# Nanobody substitutions against a HicA family toxin

The target is an addiction module toxin of the HicA family, from Euryarchaeota. Its binding site spans helices, strands and loops, and mixes aromatic side chains with acidic and basic ones. The binder is a 125-residue nanobody (VHH). All structures and binding effects here are computed, and would need experiments to confirm them.

Target sequence: MSRRTYSGKEIVKALDKWDYKRIDQTGSHAKLRYIHPDTGEKRTVIVPMHDEIATGTLRDIADQCGANDFQKFLDAIEDLL

Starting binder: EVQLVESGGGLVQPGGSLRLSCAASGFILKYHITYWVRQAPGKGLEWVSEIMPLGIRSKYPQSVRGRFTISRDNAKNTLYLQMNSLRPEDTAVYYCAKGGNEDSSTSTGLNDLVRGQGTLVTVSS

Predicted starting complex, target first:
Amino acid sequence: MSRRTYSGKEIVKALDKWDYKRIDQTGSHAKLRYIHPDTGEKRTVIVPMHDEIATGTLRDIADQCGANDFQKFLDAIEDLL
Amino acid sequence: EVQLVESGGGLVQPGGSLRLSCAASGFILKYHITYWVRQAPGKGLEWVSEIMPLGIRSKYPQSVRGRFTISRDNAKNTLYLQMNSLRPEDTAVYYCAKGGNEDSSTSTGLNDLVRGQGTLVTVSS
Repeated sequence: MSRRTYSGKEIVKALDKWDYKRIDQTGSHAKLRYIHPDTGEKRTVIVPMHDEIATGTLRDIADQCGANDFQKFLDAIEDLL
Repeated sequence: EVQLVESGGGLVQPGGSLRLSCAASGFILKYHITYWVRQAPGKGLEWVSEIMPLGIRSKYPQSVRGRFTISRDNAKNTLYLQMNSLRPEDTAVYYCAKGGNEDSSTSTGLNDLVRGQGTLVTVSS
């Protein structure tokens, strides 16, 4: 369980440092993409640009990033902010 | 300024082990995805591992999976590569690397990564 809520802007700030690039913005959603520099493998993450992202949505974002431990994913975000 | 300094390379027999180190300065390792890449004589760069910020998986190509382990010591701002069961084909200059500055978001490929001077690993009997 997270100690706080996170905004879309906070999530995007972390993903920028993880080599995700914003490739689109549609309404209240940002689309970010990581492209592996050797294999070309892509990971695409959709981030709602809300002030408070629901926990279920944060889990979806973590899954899209390839995280297999949700609390560690949140700790990485929090430590960066 | 961003600096990456690799060390720990050397001559080792097949089946042996080495631990490479990468001292980073000018940025905080744990906030960035970082990589080990290598270049064998006469060949291009090859990715051999990556580590994500805390709580996200490390990844490896099939050629080294199970033999190499990437890790990070956040207190020392240092990246490591533990290489076990070394083979002659692992002979290469090894580099630690990170993505470019945020302003170079259009750059792709291994040659666009910021890397250090490298450390030579020779696996030979």

Numbering is sequential along each chain, not by an antibody scheme. At the start, the binder's CDR1 loop lies against target Lys17, Trp18 and Asp19 and reaches Asp79 on a helix. CDR2 also gathers around target Trp18, while framework Trp47 and CDR3 meet the target stretch from His36 to Thr39. Each variant is made from, and compared with, the best design so far, called the incumbent.

## Ile33Asn

Ile33 in CDR1 rests against target Trp18, Asp19 and Tyr34. Against the incumbent, Ile33Asn is predicted to leave binding about unchanged, so Ile33 stays. Asparagine still touches Trp18 and hydrogen bonds to its backbone and to Asp19, but leaves Tyr34. The polar gains may simply balance the lost hydrophobic contact.

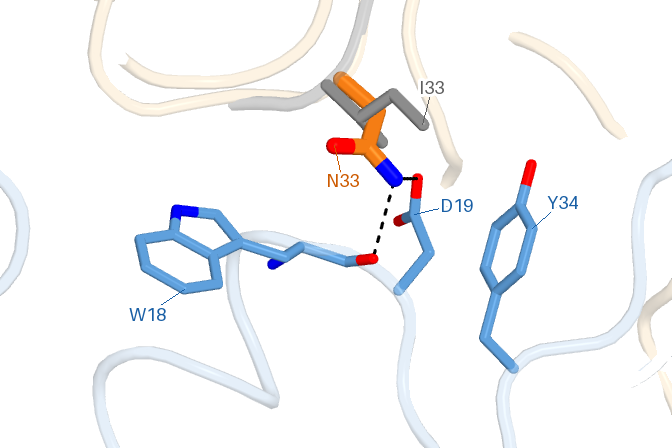
Ile33Asn with target Trp18, Asp19 and Tyr34; the old side chain is gray, the new one orange and target residues blue. Each close-up shows one of several predicted models, with close polar atoms joined by dashes; the text follows the consensus of the predictions, so the two can differ.

## His32Tyr

His32 in CDR1 lies against target Lys17, a helix residue. Modelled against the target, His32Tyr gives a large gain in affinity and becomes the incumbent. Tyrosine keeps the contact and adds a hydrogen bond to Lys17. Backbone hydrogen bonds also appear from binder Ile33, Gly55 and Gly100 to target Lys17, Asn68 and Asp19, respectively, although binder Lys59 loses its salt bridge to target Glu41. The longer aromatic side chain may seat CDR1 more snugly.

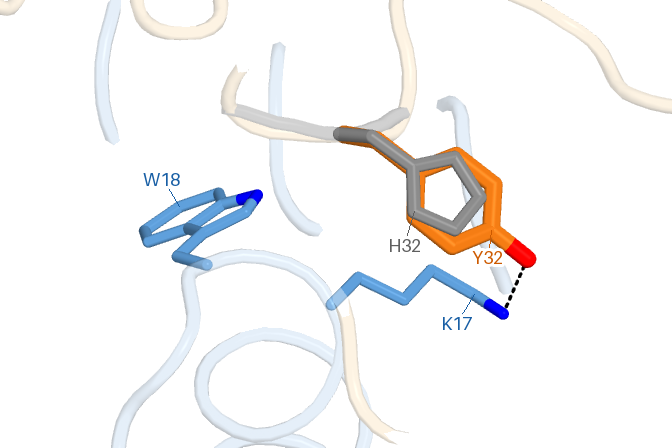
His32Tyr beside target Lys17 and Trp18.

## Ile56Leu

Ile56 in CDR2 contacts target Trp18 and Ala67. The Ile56Leu form is predicted to perform worse than the incumbent and is dropped. Leucine keeps Trp18 but trades Ala67 for target Lys72 and Phe73. The binder's Lys59 salt bridge returns, while its Tyr32 hydrogen bond goes. Since the two side chains are isomers, shape probably matters here beyond hydrophobicity.

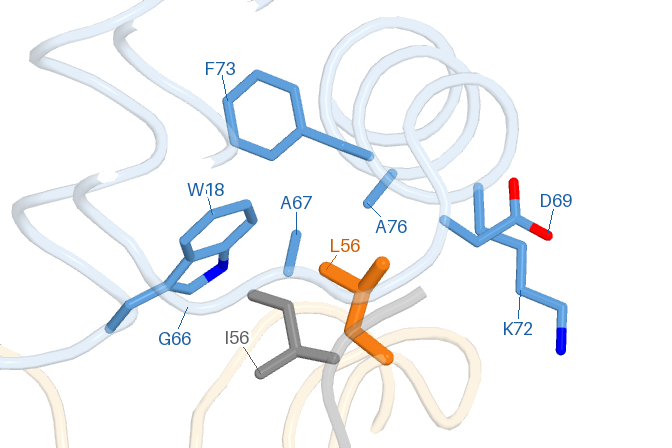
Ile56Leu among target Trp18, Ala67, Lys72 and Phe73.

## Tyr35His

Tyr35 in CDR1 hydrogen bonds to target Asp19 and Tyr34 and leans on Pro37. Following Tyr35His, predicted affinity decreases sharply relative to the incumbent, and Tyr35 is retained. The complex cannot be modelled reliably, so the new contacts are unknown. Histidine may be too short to reach the partners of the tyrosine hydroxyl.

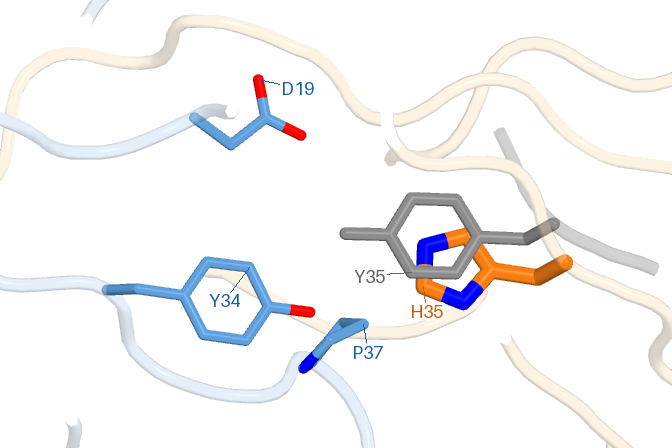
Tyr35His with target Asp19, Tyr34 and Pro37.

## Leu54Tyr

Leu54 in CDR2 only grazes Lys72, Phe73 and Ala76 on a target helix. The Leu54Tyr variant is expected to bind more avidly than the incumbent, and replaces it. Tyrosine likewise makes only light contact, with Lys72 and Ala76. In the binder, Lys59 regains its salt bridge, while Tyr32 and Gly55 lose their hydrogen bonds. These contacts do not clearly explain the gain.

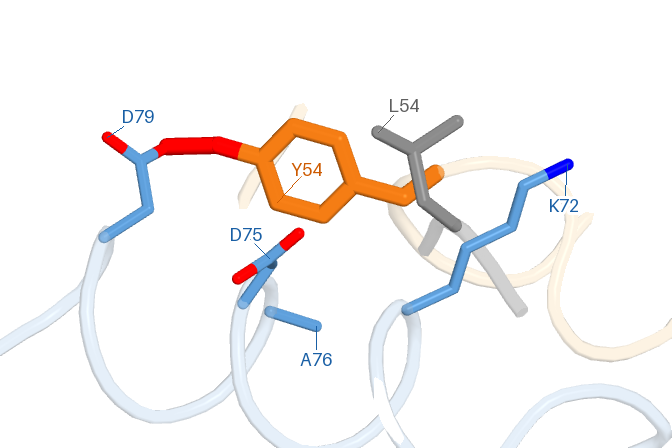
Leu54Tyr near target Lys72, Asp75, Ala76 and Asp79.

## Pro53Val

Pro53 in CDR2 sits against target Trp18. Pro53Val is predicted to leave the nanobody a far poorer binder than the incumbent, and is set aside. Valine still touches Trp18, but binder Ile33 loses its backbone hydrogen bond to target Lys17, and binder Ile56 leaves target Ala67. Proline restricts the backbone, so it may hold CDR2 in a shape that supports nearby contacts.

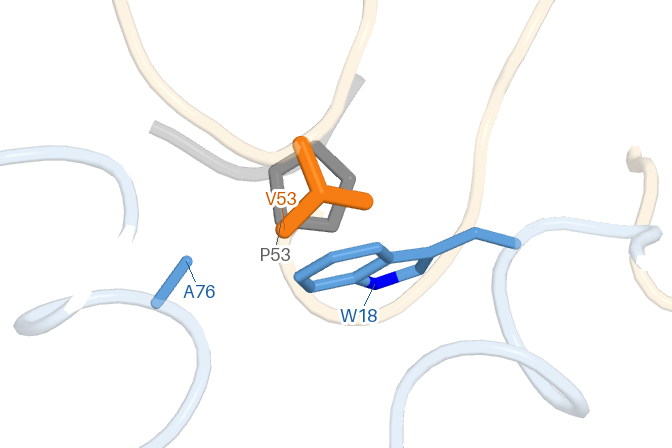
Pro53Val beside target Trp18 and Ala76.

## Lys30Arg and Arg57Tyr

Lys30 in CDR1 forms a salt bridge with target Asp79, while Arg57 in CDR2 has no lasting target contact. Together, Lys30Arg and Arg57Tyr give a computed gain in affinity, and both are carried forward. Arg30 keeps the salt bridge and also lies against Asp79; Tyr57 brushes target Arg43, Cys65 and Gly66. Binder Tyr54 and Ile56 gain contact with target Asp75 and Lys72, respectively. Closer packing or less positive charge near Arg43 could help, but the credit cannot be divided.

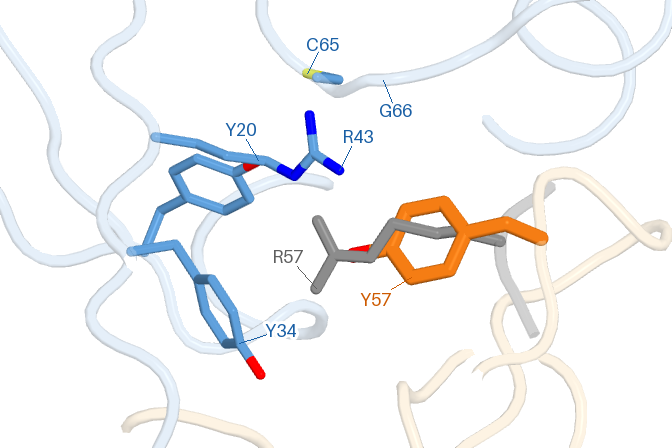
Arg57Tyr with target Tyr20, Tyr34, Arg43, Cys65 and Gly66.

## Tyr57Asn

Binder Tyr57 sits at the fringe of target Arg43, Cys65 and Gly66. The Tyr57Asn form is predicted to perform far worse than the incumbent, which keeps tyrosine. Asparagine makes only glancing contact with target Gly66 and Asn68. A broad ring may cover this surface better than a small amide, though such light contacts hardly explain so large a loss.

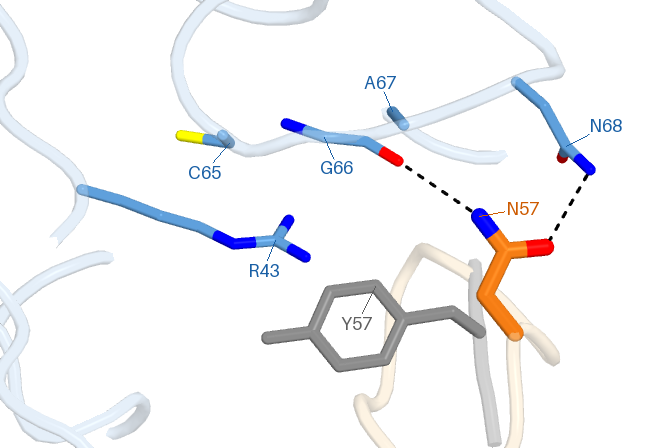
Tyr57Asn near target Arg43 and Cys65 through Asn68.

## Glu50Tyr

Glu50 in CDR2 hydrogen bonds to His36 on a target strand. With the incumbent as reference, computed affinity falls steeply after Glu50Tyr, so Glu50 remains. Tyrosine touches His36 without the hydrogen bond. Binder Tyr57 engages target Cys65 and Gly66 more closely, but binder Tyr31 and Ile56 lose contact with target Lys17 and Lys72, respectively. The bulky ring probably sacrifices a well-matched polar pair and shifts the interface.

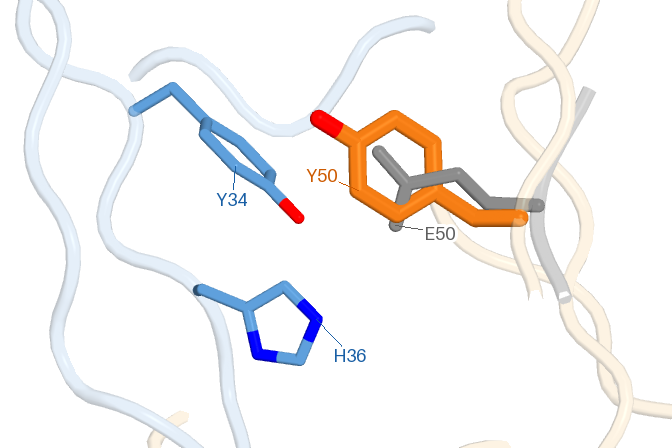
Glu50Tyr beside target Tyr34 and His36.

## Gly100Ala

Gly100 in CDR3 hydrogen bonds through its backbone to target Asp19. The Gly100Ala variant is predicted to bind more avidly than the incumbent and takes its place. Alanine has no persistent target contact, so the contacts do not account for the gain. One possibility is that its methyl group narrows the range of shapes CDR3 can adopt, lowering the cost of ordering the loop.

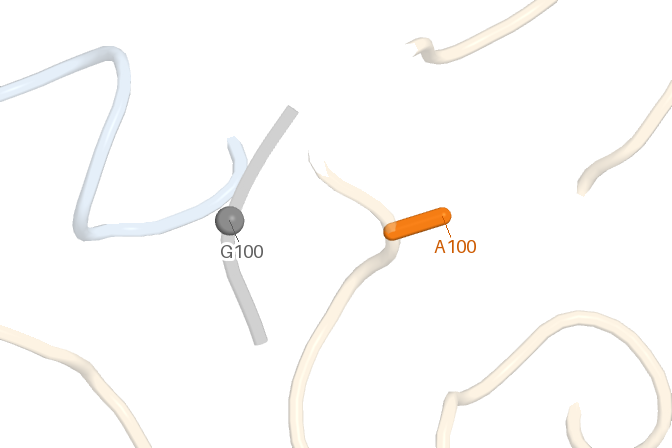
Gly100Ala, with the old binder laid onto the new pose and no target residue near enough to draw.

## Tyr35His in the Ala100 background

Binder Tyr35 still hydrogen bonds to target Asp19 and Tyr34 and touches Pro37. Against this incumbent, Tyr35His is again predicted to make a far poorer binder, and is discarded. Histidine keeps Pro37 but neither hydrogen bond. Binder Trp47 also loses its backbone hydrogen bond to target Asp38 and its contact with Thr39. This suggests that the tyrosine's reach helps secure the neighbouring framework contacts too.

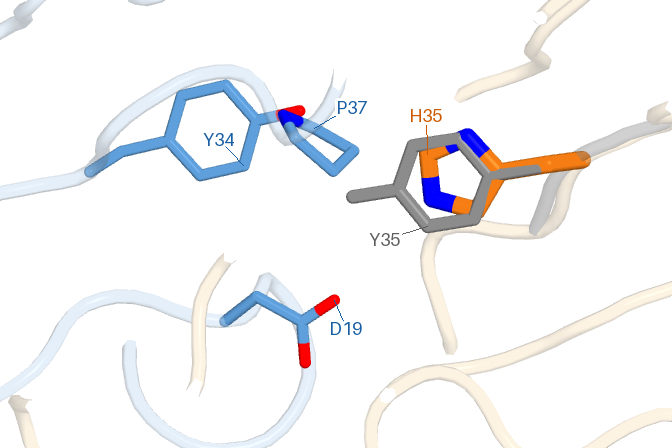
Tyr35His among target Asp19, Tyr34 and Pro37.

## Ile56Val and Gly99Arg

Binder Ile56 now contacts target Trp18, Ala67, Lys72 and Phe73, while Gly99 in CDR3 skims target Asp19. Ile56Val with Gly99Arg shows a modelled loss in affinity, and neither is kept. Valine loses both aromatic partners. Arg99 forms a salt bridge with Asp19 but approaches the like charge of target Lys21, and binder Tyr54 loses a hydrogen bond to target Asp79. Reduced packing, repulsion or both could be responsible.

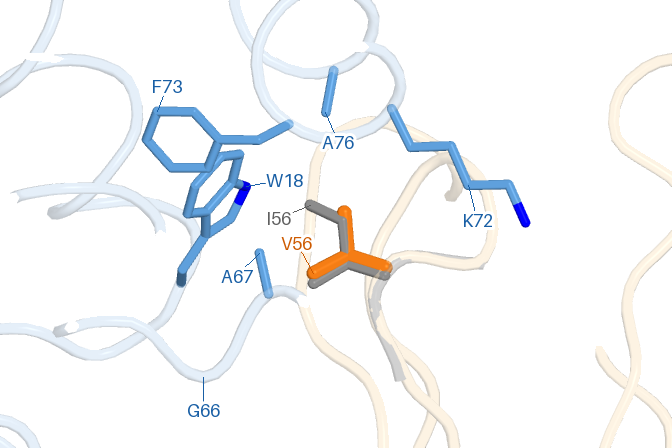
Ile56Val with target Trp18, Ala67, Lys72 and Phe73.

## Arg30Ile and Gly109Glu

Binder Arg30 pairs with target Asp79, and Gly109 in CDR3 lightly meets target Pro37. The form carrying Arg30Ile and Gly109Glu is predicted to perform far worse than the incumbent and is rejected. Ile30 holds no stable contact, Glu109 still only grazes Pro37, and binder Ile56 leaves target Lys72. The missing salt bridge is a plausible cause, but replacing glycine could also strain CDR3.

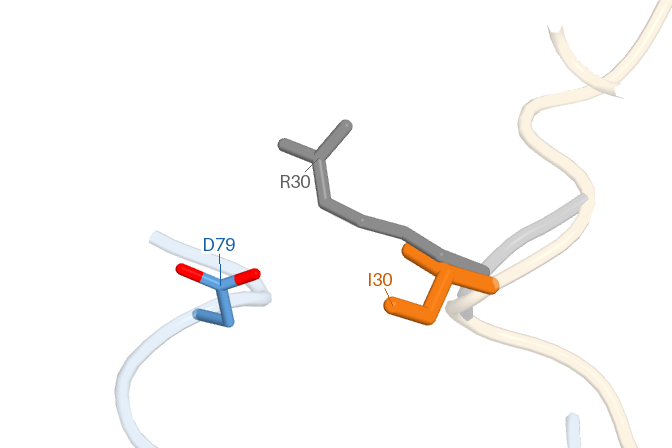
Arg30Ile beside target Asp79.

## Tyr31Asp

Tyr31 in CDR1 lies across target Lys17, Asp79 and Leu80, with a backbone hydrogen bond to Trp18. Following Tyr31Asp, predicted affinity decreases greatly, and the incumbent stands. Aspartate keeps the backbone bond and the Leu80 contact, and gains a salt bridge to Lys17, but brings negative charge close to Asp79. Binder Arg30 and Ile56 also lose some packing. Repulsion and the loss of the ring apparently outweigh the new ion pair.

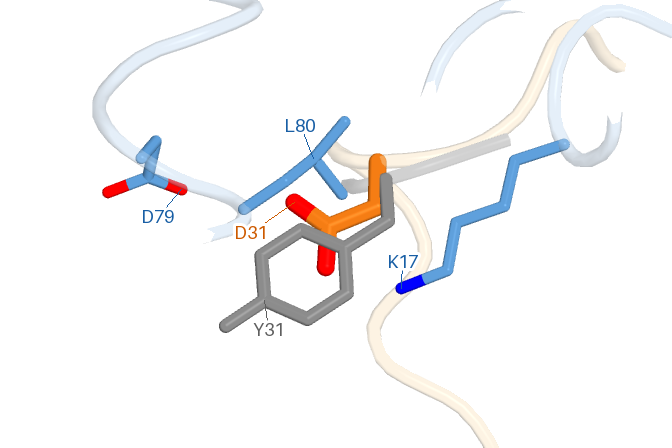
Tyr31Asp among target Lys17, Asp79 and Leu80.

## Gly55Tyr and Leu113Tyr

Gly55 in CDR2 just reaches target Lys72, as Leu113 in CDR3 does target Pro37. The variant with Gly55Tyr and Leu113Tyr is expected to bind about as well as the incumbent, which stays. Tyr55 touches and hydrogen bonds to target Arg43, and Tyr113 settles against Pro37. Binder Tyr54 gives up packing with target Asp75 and Ala76 and its hydrogen bond to Asp79, engaging target Trp18, Tyr20 and Arg43 instead. The gains and losses may cancel.

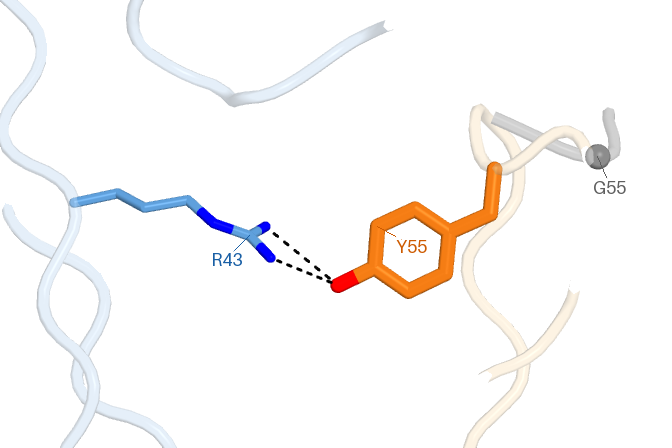
Gly55Tyr beside target Arg43.

## Tyr57Met

Binder Tyr57 makes light contact with target Arg43, Cys65 and Gly66. Tyr57Met is predicted to leave the nanobody a poorer binder than the incumbent, and is not adopted. Methionine brushes the same residues plus target Asn68, which gains hydrogen bonds with the backbone of binder Gly55 and Ile56. Those additions do not explain a loss, but a flexible chain, like the earlier amide, may be an inadequate substitute for a rigid ring.

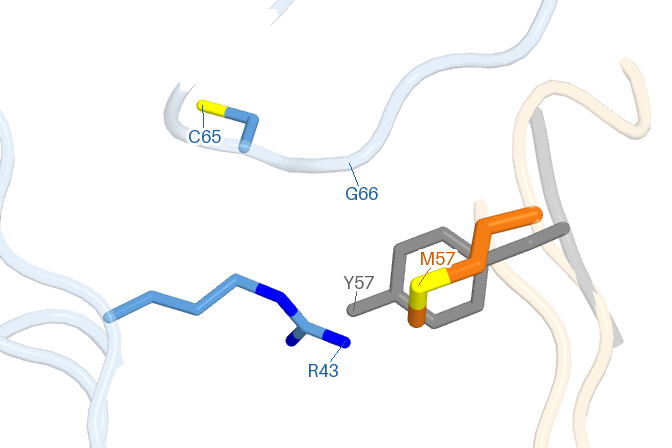
Tyr57Met near target Arg43, Cys65 and Gly66.

## Tyr54Asp and Leu113Tyr

Binder Tyr54 rests on target Asp75, Ala76 and Asp79, hydrogen bonding to Asp79, while binder Leu113 skims target Pro37. Tyr54Asp with Leu113Tyr gives essentially no change in computed affinity, so the incumbent is retained. Asp54 only grazes target Lys72, and Tyr113 presses against Pro37. Binder Pro53 gains target Ala76, but binder Ile56 loses Lys72 and binder Leu110 loses its backbone bond to Pro37. Either position 54 is fairly tolerant or the new packing compensates.

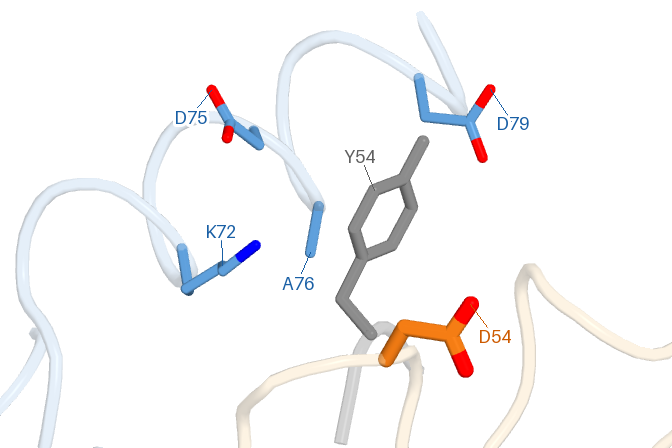
Tyr54Asp with target Lys72, Asp75, Ala76 and Asp79.

## Leu110Met

Leu110 in CDR3 contacts target Pro37 and Asp38 and shares a backbone hydrogen bond with Pro37. The Leu110Met form is predicted to perform on a par with the incumbent, so leucine stays. Methionine preserves all these interactions, and binder Leu113 gains packing against Pro37. A backbone bond needs no particular side chain, which may explain why a similar hydrophobic residue serves equally well.

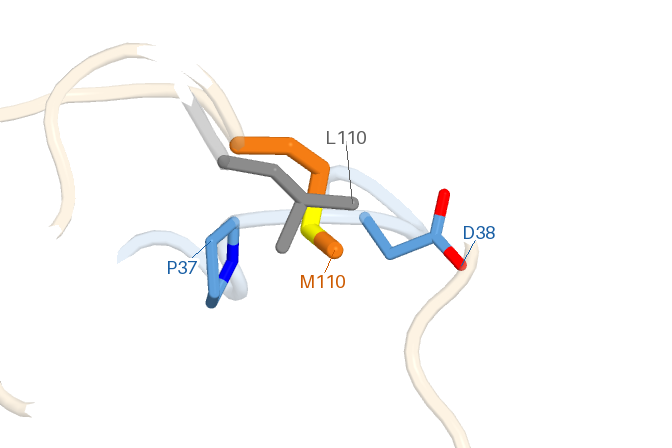
Leu110Met beside target Pro37 and Asp38.

## The overall best design

The best design carries Lys30Arg, His32Tyr, Leu54Tyr, Arg57Tyr and Gly100Ala. It is predicted to bind far better than the start, and its interface is modelled with confidence.

Its sequence: EVQLVESGGGLVQPGGSLRLSCAASGFILRYYITYWVRQAPGKGLEWVSEIMPYGIYSKYPQSVRGRFTISRDNAKNTLYLQMNSLRPEDTAVYYCAKGANEDSSTSTGLNDLVRGQGTLVTVSS

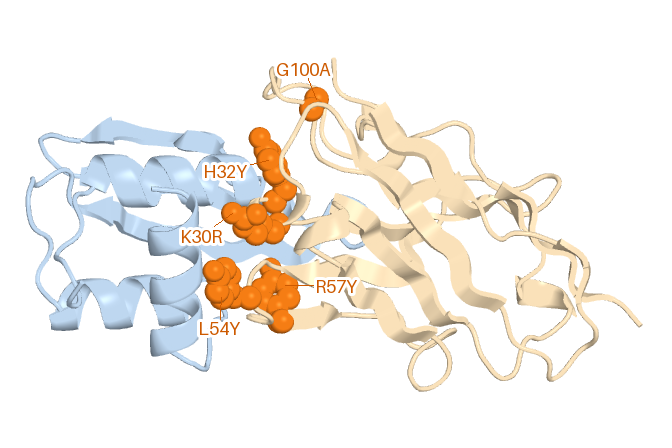
The whole final complex, with the target pale blue, the binder pale orange and side chains that differ from the start as orange spheres.

## What this target wants from a binder

The predictions favor a hydrophobic cluster around target Trp18, supplied by binder Ile33, Met52, Pro53 and Ile56, with proline preferred to valine at 53 and isoleucine to leucine at 56. Beside it, they favor binder tyrosines at 31 and 32, against target Lys17. Polar partners appear to need the right reach: binder Tyr35 for target Asp19 and Tyr34, and binder Glu50 for target His36.

At the edges of the binder's interface, the predictions favor tyrosine at 57, tyrosine over leucine at 54 and alanine over glycine at 100, though contacts explain these preferences poorly. A positive side chain at 30, facing target Asp79, looks useful, but the evidence comes only from paired substitutions. Binder positions 33 and 110 tolerate the alternatives tried, as do 54, 55 and 113 in the combinations tested.

The predictions argue against shortening binder Tyr35 to histidine, putting a bulky ring at 50, removing the ring at 57 or placing an acid at 31 near target Asp79. An added salt bridge or hydrogen bond does not ensure a predicted gain, and must be weighed against the packing given up and the charges nearby.